# Variants of a nanobody against a Hyphomicrobiales glycosyl transferase

The target was a glycosyl transferase from Hyphomicrobiales, or possibly one domain of it. The site lay in loops that mix charged and nonpolar side chains.

Target sequence: MPLTMRASWRERAVSKAPRFNLTACAIFREEAPFLAEWIRFHQSVGFEHFYLYNNFSTDDFKTVLEPFIQQGLVTLVDWPRPVGQLSAYKDCIRRHWREALWIGLFDIDEFLFAPDGRDVRSVLNAYRDLPGVCVWQAFYGSSGHVERPKGPLVEAYTMRAGPDITTAKTIVNPRMVYKPGVHLSKFLSGEAMDTHRRIIVPGMPPKLDILRINHYWSRSLADLDQKIRRGDASTSAPRDRDWHFDFESKLNVERDEAILKAMRRAG

Starting binder, a 116-residue nanobody: QLQLVESGGGLVQAGGSMRLSCAASGSISGYTVGWHRQAPGKQRELVAAIRDKGTYYDDSVKGRFTISRDNTKNTVYLQMNSLKVEDTAVYYCARWGEDDPKTAYWGQGTQVTVSS

Predicted structure:
Amino acid sequence: MPLTMRASWRERAVSKAPRFNLTACAIFREEAPFLAEWIRFHQSVGFEHFYLYNNFSTDDFKTVLEPFIQQGLVTLVDWPRPVGQLSAYKDCIRRHWREALWIGLFDIDEFLFAPDGRDVRSVLNAYRDLPGVCVWQAFYGSSGHVERPKGPLVEAYTMRAGPDITTAKTIVNPRMVYKPGVHLSKFLSGEAMDTHRRIIVPGMPPKLDILRINHYWSRSLADLDQKIRRGDASTSAPRDRDWHFDFESKLNVERDEAILKAMRRAG
Amino acid sequence: QLQLVESGGGLVQAGGSMRLSCAASGSISGYTVGWHRQAPGKQRELVAAIRDKGTYYDDSVKGRFTISRDNTKNTVYLQMNSLKVEDTAVYYCARWGEDDPKTAYWGQGTQVTVSS
């Protein structure tokens, strides 16, 4: 393993044409209603393969994913591990570093795109000198939807937080990752930077112009309530619920339809 | 528990220079470290940060301030040149967590006063 990490760095030029350019890795639990739109959207913006890690799901995710698996678009791994996100990222990189130029490390409620409608692979060509590209998030609330709307998620949730509520996720060169992280990974050399070639520091203003993520943090209010109940095994329910709904109330202050505009520009 | 101690503040005339230091009781290697400042009646604001060799500067200080660090001494520096009265503030050193950017250790701060 350690020599493979060092050898892969030295063999990077030999592996210039991996099977995939841009891929994504995500762990998920109880996301069956959302997986298909997430996969199809990311395929439309340039993602070529998806490494998906099932973490204790009891819903119909297998039926939803089956056509994508049969197309060779999805690799599904059963990952029954508590607090399993980082170990899933490590497993994905260990298994697949040879076959992907880029792996995006982000979640099923996060939609990554270029606001000008460009293919994300074309945008990333300008950043091949970096071991990773950090992508800033715009946080989206329920937009007033109590129940899950029937149409596309990206059309239903159009209200977002201001720029002070933000964080980033990273698209990594898997050959360079020493230790993956949820927001920031550690690399064998160099540092991940945003699309303006800045390091990520809490409190800095985001840059959402070249690449961005829409983070549909709550979805509908009903979906948020189910998320709280599902993950509330160790905390006081009234305190956790109050915090989550208070946070959601801050996510609906600005209408932002950049993702819809980007989809039209690509078409 | 990590402790951060700032030093080097004081009174300086506008146009002058000053160097702040922040000594950490533990390792800063591999972490993002930096400086915030808080002027009277204002919110604390990010000034500059460094992780390994990569840096960030607020637009108000870019070109005038330089952040650096010495990992062998666990010390972060802020070189402040061409100081303006608007730079008057308490300057705080911070080190952020790697996987939880909301978690930070803060120093007690050092006063910088720029007189006209």

Numbering is sequential along each chain and follows no antibody scheme. All structures and outcomes were computed, and none was measured in a laboratory.

At the start, binder residues Thr32, Leu46, Ala49 and Trp96 gathered around target Val201. Of the binder's complementarity-determining regions (CDRs), CDR2 faced target Glu191, while CDR3 reached target Lys186 and Pro202.

## p.Thr55Arg

For predicted binding, p.Thr55Arg was inconsequential and was not kept. Threonine and arginine at this CDR2 position both merely grazed target Ile199, so the added length and positive charge apparently found no partner.

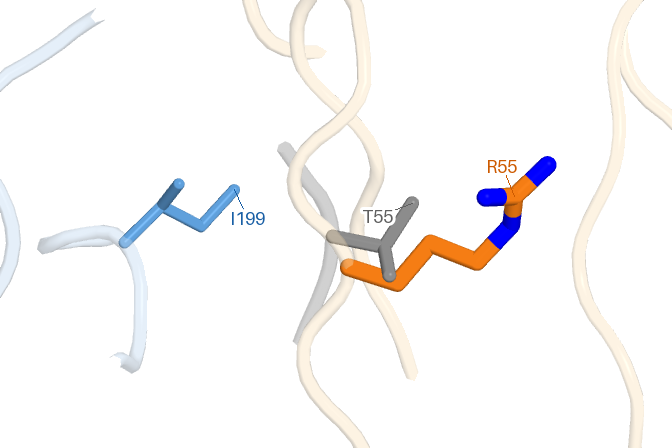
The p.Thr55Arg mutation beside target Ile199, with the old side chain gray, the new one orange and the target blue. Throughout, dashed lines are the polar contacts of just the one model drawn; a bond that most other predictions lack is treated as absent in the text.

## p.Asp52Gly

With p.Asp52Gly, the binder was predicted to hold the target more firmly, and this variant became the running best. The CDR2 aspartate had pressed against target Glu191, bringing like charges together. Glycine hardly reached that residue. Relief of repulsion probably outweighed the loss of binder Lys53's backbone hydrogen bond to the same glutamate.

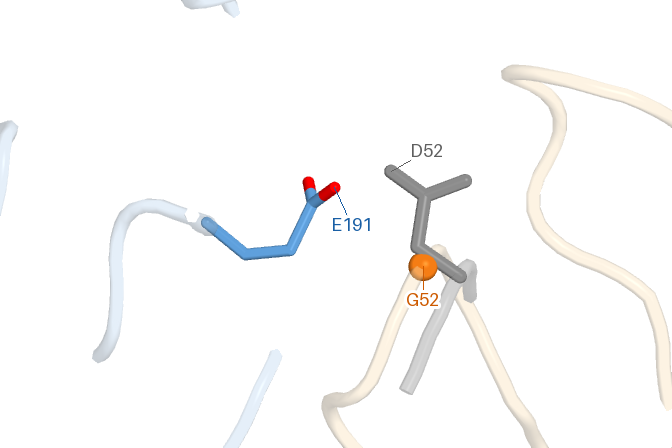
The p.Asp52Gly mutation beside target Glu191.

## p.Thr32Ile

The CDR1 mutation p.Thr32Ile amounted to a downgrade in modelled binding and was dropped. Both side chains rested on target Val201. Isoleucine might seem a natural partner for valine, and the contacts did not explain the decline.

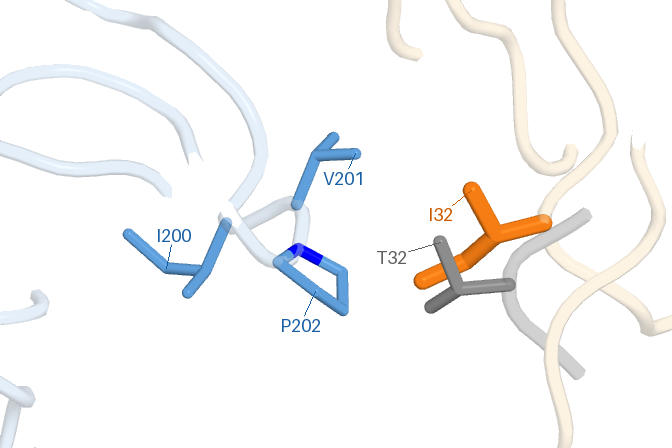
The p.Thr32Ile mutation with target Ile200, Val201 and Pro202.

## p.Gly54Ile

Placed in the running best, p.Gly54Ile shifted predicted binding unfavorably, so glycine stayed. Isoleucine lay against target Glu191, Met193 and Ile199, which the CDR2 glycine had only brushed. Binder Pro101 gained contact with target Leu184, but binder Thr32 left target Val201. The added bulk may have disturbed how the binder sat.

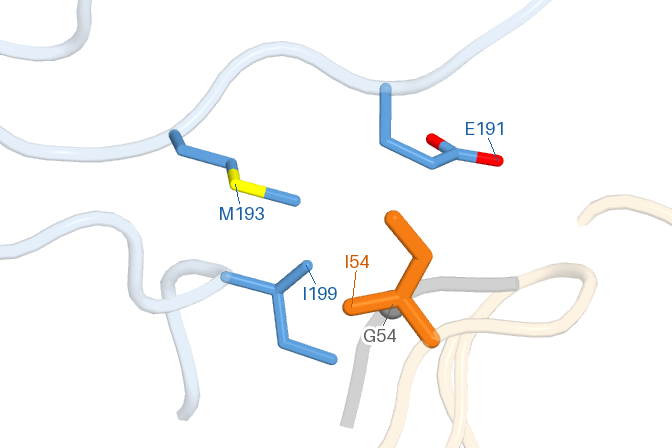
The p.Gly54Ile mutation among target Glu191, Met193 and Ile199.

## p.Tyr56Val

For computed binding, p.Tyr56Val was harmful and was discarded. The CDR2 tyrosine had spanned target Arg198 and Met204. Valine touched target Arg198 and Ile199 instead, and binder Thr32 lost target Val201. The shorter side chain probably lacked the reach to cover the methionine.

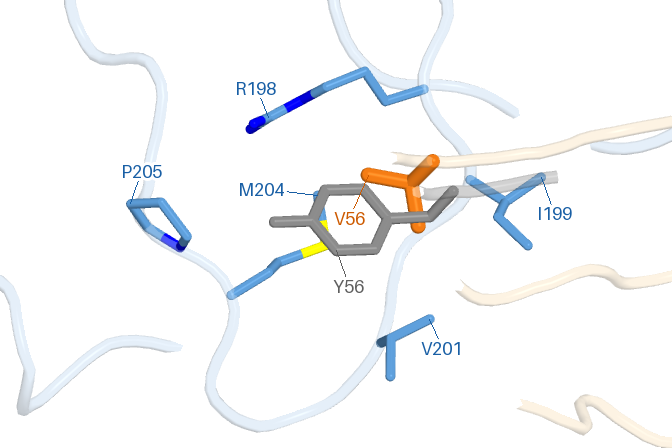
The p.Tyr56Val mutation with target Arg198, Ile199 and Met204.

## p.Ala104Pro

With p.Ala104Pro, the modelled binder held the target about as firmly, and alanine was retained. Neither residue at this CDR3 position made lasting contact with the target. Elsewhere, binder Thr55 gained a backbone hydrogen bond with target Ile199, binder Tyr56 met target Pro205, and binder Asp59 formed a salt bridge with target Lys207, all without evident benefit.

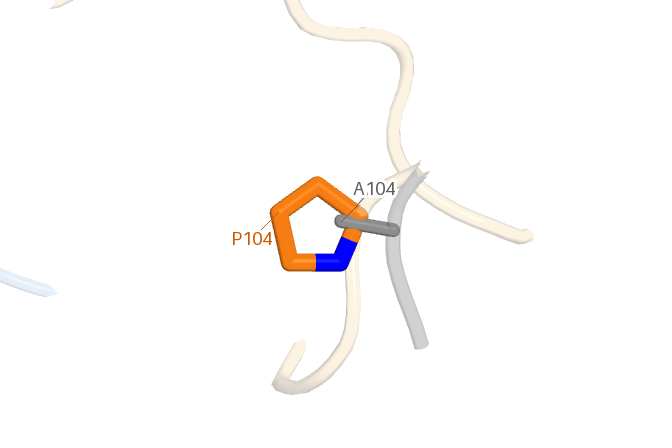
The p.Ala104Pro mutation, with the old binder laid onto the new pose and no target residue near enough to draw.

## p.Pro101Phe

The p.Pro101Phe mutation was an upgrade to predicted binding and was carried forward. The CDR3 proline had rested only on target Pro202, whereas phenylalanine also reached target Thr167, His183, Leu184 and Ile200. This broader packing probably more than repaid the contact lost between binder Tyr56 and target Arg198.

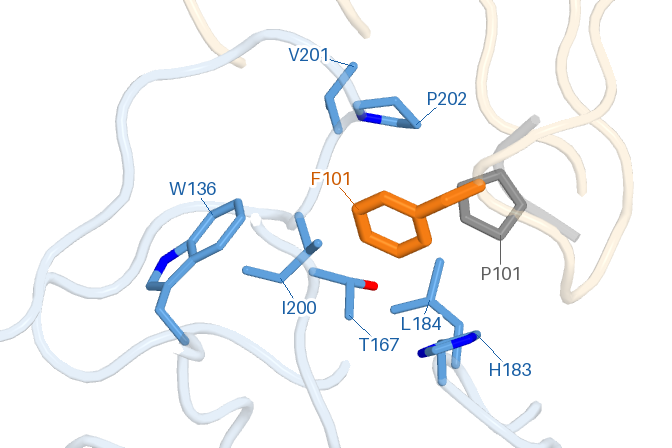
The p.Pro101Phe mutation among target Thr167, His183, Leu184, Ile200 and Pro202.

## p.Asp99Pro

Introduced into the running best, p.Asp99Pro moved computed binding unfavorably and was rejected. The CDR3 aspartate had touched target Gly181 and Val182 and hydrogen-bonded to the backbone of target Val182, His183 and Leu184. Proline, whose side chain cannot form such bonds, made no stable contact, a likely cause of the decline. Binder Glu98 also lost its salt bridge with target Lys179.

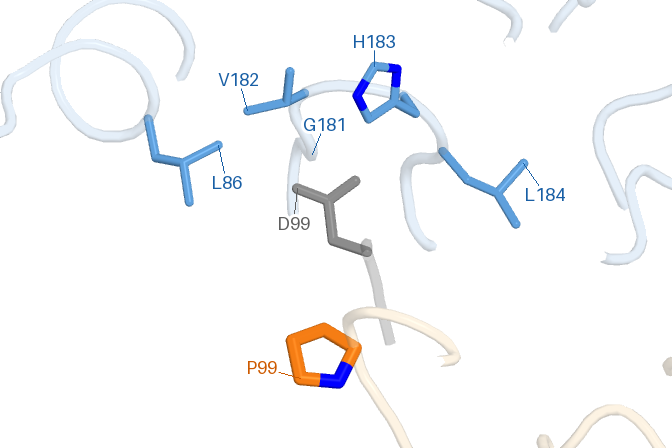
The p.Asp99Pro mutation with target Gly181, Val182, His183 and Leu184.

## p.Ile50Val

For modelled binding, p.Ile50Val was of little consequence and was not adopted. Both residues at this CDR2 position only skimmed target Ile199, so trimming the side chain presumably took little from the interface.

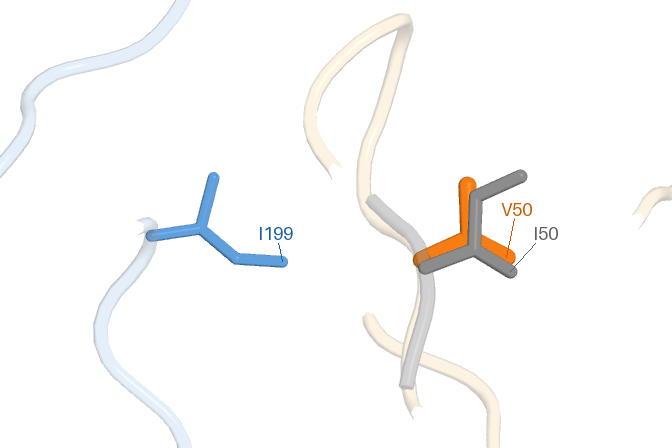
The p.Ile50Val mutation near target Ile199.

## p.Arg51Glu

With p.Arg51Glu, the binder was predicted to hold the target far less firmly, and arginine stayed. This CDR2 arginine had formed a salt bridge with target Glu191 and a hydrogen bond to the backbone of target Ile200. Glutamate preserved the packing against target Glu191 and Ile199 but lost those polar links, and probably replaced attraction with repulsion. Binder Glu98's salt bridge with target Lys186 also disappeared.

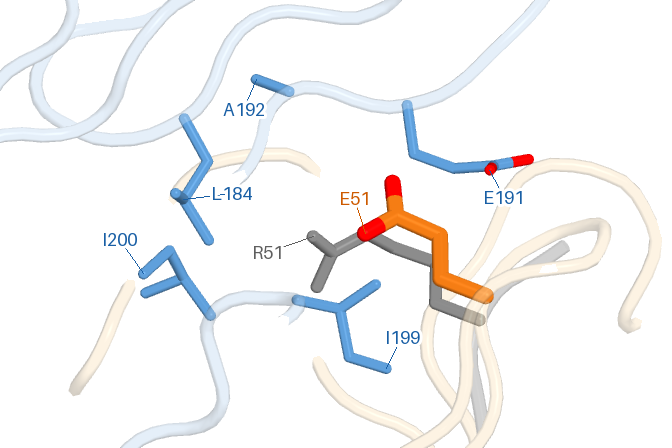
The p.Arg51Glu mutation with target Glu191, Ile199 and Ile200.

## p.Phe101Gln

The p.Phe101Gln mutation counted as an upgrade to computed binding and joined p.Asp52Gly in the running best. Glutamine gave up the ring's packing against target Thr167, His183 and Ile200, stayed against target Leu184 and Pro202, and hydrogen-bonded to the target's Ile200 backbone. Binder Thr55 gained a backbone bond with target Ile199, and binder Tyr56 settled against target Arg198 and Pro205. A well-placed amide, with these adjustments, seemed worth more than broad aromatic coverage.

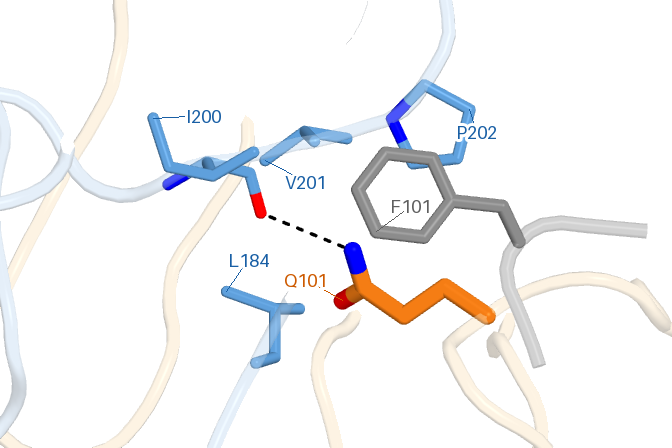
The p.Phe101Gln mutation with target Leu184, Ile200 and Pro202, the old binder laid onto the new pose.

## p.Arg51Ser

In the running best, p.Arg51Ser shifted predicted binding sharply for the worse and was dropped. Serine hydrogen-bonded to target Glu191 but lost arginine's salt bridge there, its packing, and its bond to the target's Ile200 backbone. New backbone bonds from binder Lys53 and Gly54 to target Glu191 did not compensate. Because serine is neutral, the position appeared to need arginine's charge or reach, beyond the mere absence of an acid.

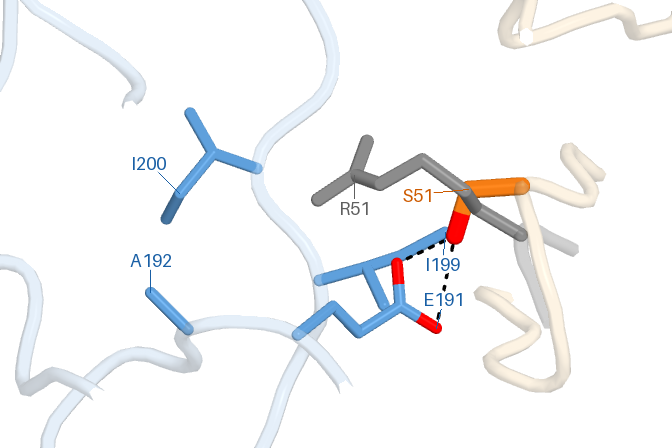
The p.Arg51Ser mutation with target Glu191, Ile199 and Ile200.

## p.Tyr56Glu

For expected binding, p.Tyr56Glu made little difference, and tyrosine was kept. Glutamate maintained contact with target Arg198 and Met204, traded target Pro205 for Ile199 and Val201, and hydrogen-bonded to the target's Ile199 backbone as binder Thr55 lost its own bond there. Gains and losses apparently balanced, suggesting that an aromatic ring was dispensable.

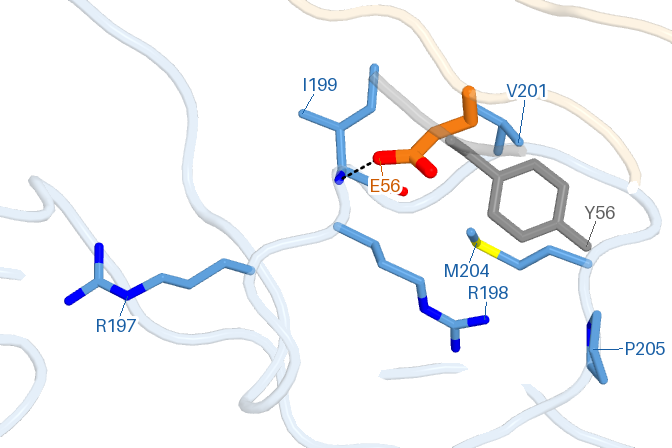
The p.Tyr56Glu mutation with target Arg198, Ile199, Val201 and Met204.

## p.Tyr56Lys

With p.Tyr56Lys, the modelled binder held the target far less firmly, and the variant was discarded. Lysine lay against target Val201 and Gly203 instead of Arg198, Met204 and Pro205. The pose shifted, and the binder's framework residue Leu46 parted from target Val201 and Met204. Since glutamate had been tolerated, repulsion from target Arg198 was a plausible cause.

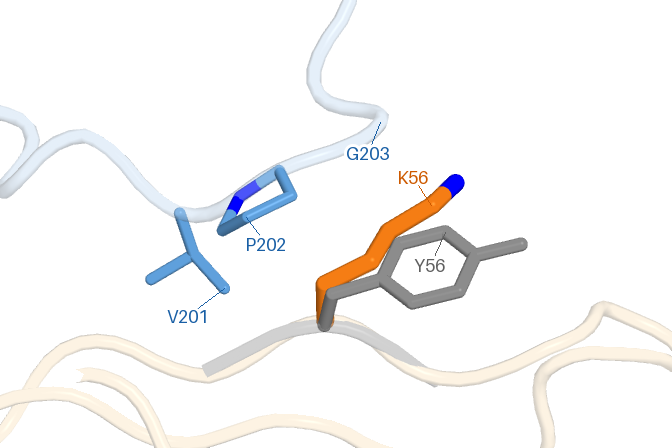
The p.Tyr56Lys mutation with target Val201, Pro202 and Gly203, the old binder laid onto the new pose.

## p.Thr55Val

The p.Thr55Val mutation was essentially neutral for predicted binding and was not carried forward. Valine preserved threonine's hydrogen bond with target Ile199. That bond joined backbone to backbone, which probably explained why the hydroxyl was expendable.

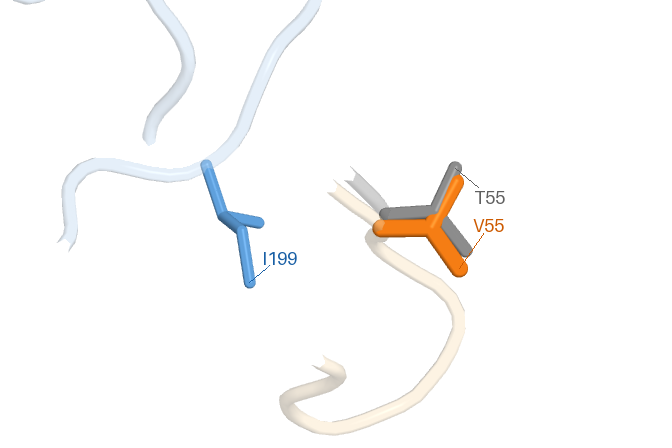
The p.Thr55Val mutation beside target Ile199.

## p.Asp100Leu

Placed in the running best, p.Asp100Leu left computed binding about where it was, and aspartate remained. The CDR3 aspartate had touched target His183 and hydrogen-bonded to the backbone of target Leu184. Leucine exchanged that bond for added packing against target Ile200, Val201 and Pro202, while binder Gln101 lost its packing and its bond to target Ile200. The neighboring side chains seemed to compete for the same surface.

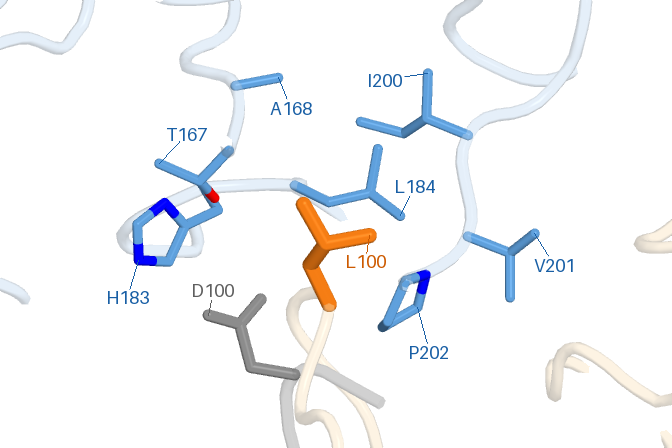
The p.Asp100Leu mutation with target His183, Leu184, Ile200, Val201 and Pro202.

## The resulting design and the target's preferences

The best design overall was the p.Phe101Gln variant, which differed from the start by p.Asp52Gly + p.Pro101Gln. Its predicted binding was far better than the start's, and its interface was modelled with confidence.

Final sequence: QLQLVESGGGLVQAGGSMRLSCAASGSISGYTVGWHRQAPGKQRELVAAIRGKGTYYDDSVKGRFTISRDNTKNTVYLQMNSLKVEDTAVYYCARWGEDDQKTAYWGQGTQVTVSS

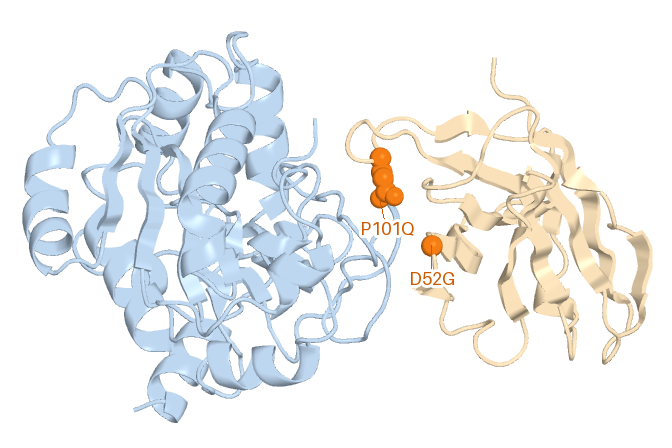
The whole final complex, with the target pale blue, the binder pale orange and the side chains that differ from the start as orange spheres.

The predictions favored a binder that surrounded target Val201 with Thr32, Leu46, Ala49 and Trp96 and offered hydrogen bonds to the nearby target backbone. Opposite target Glu191, they favored the long, positive Arg51 on the binder, with glycines at 52 and 54. At binder position 101, a hydrogen-bonding glutamine surpassed phenylalanine, which surpassed proline. Binder position 56 suited tyrosine or glutamate, each able to span target Arg198 and Met204, while positions 50, 55, 100 and 104 tolerated the substitutions tried.

On the binder, the predictions argued against replacing Arg51, an acid at 52, isoleucine at 32 or 54, and valine or especially lysine at 56. They also favored aspartate over proline at 99, although that aspartate was not among the final design's steady contacts.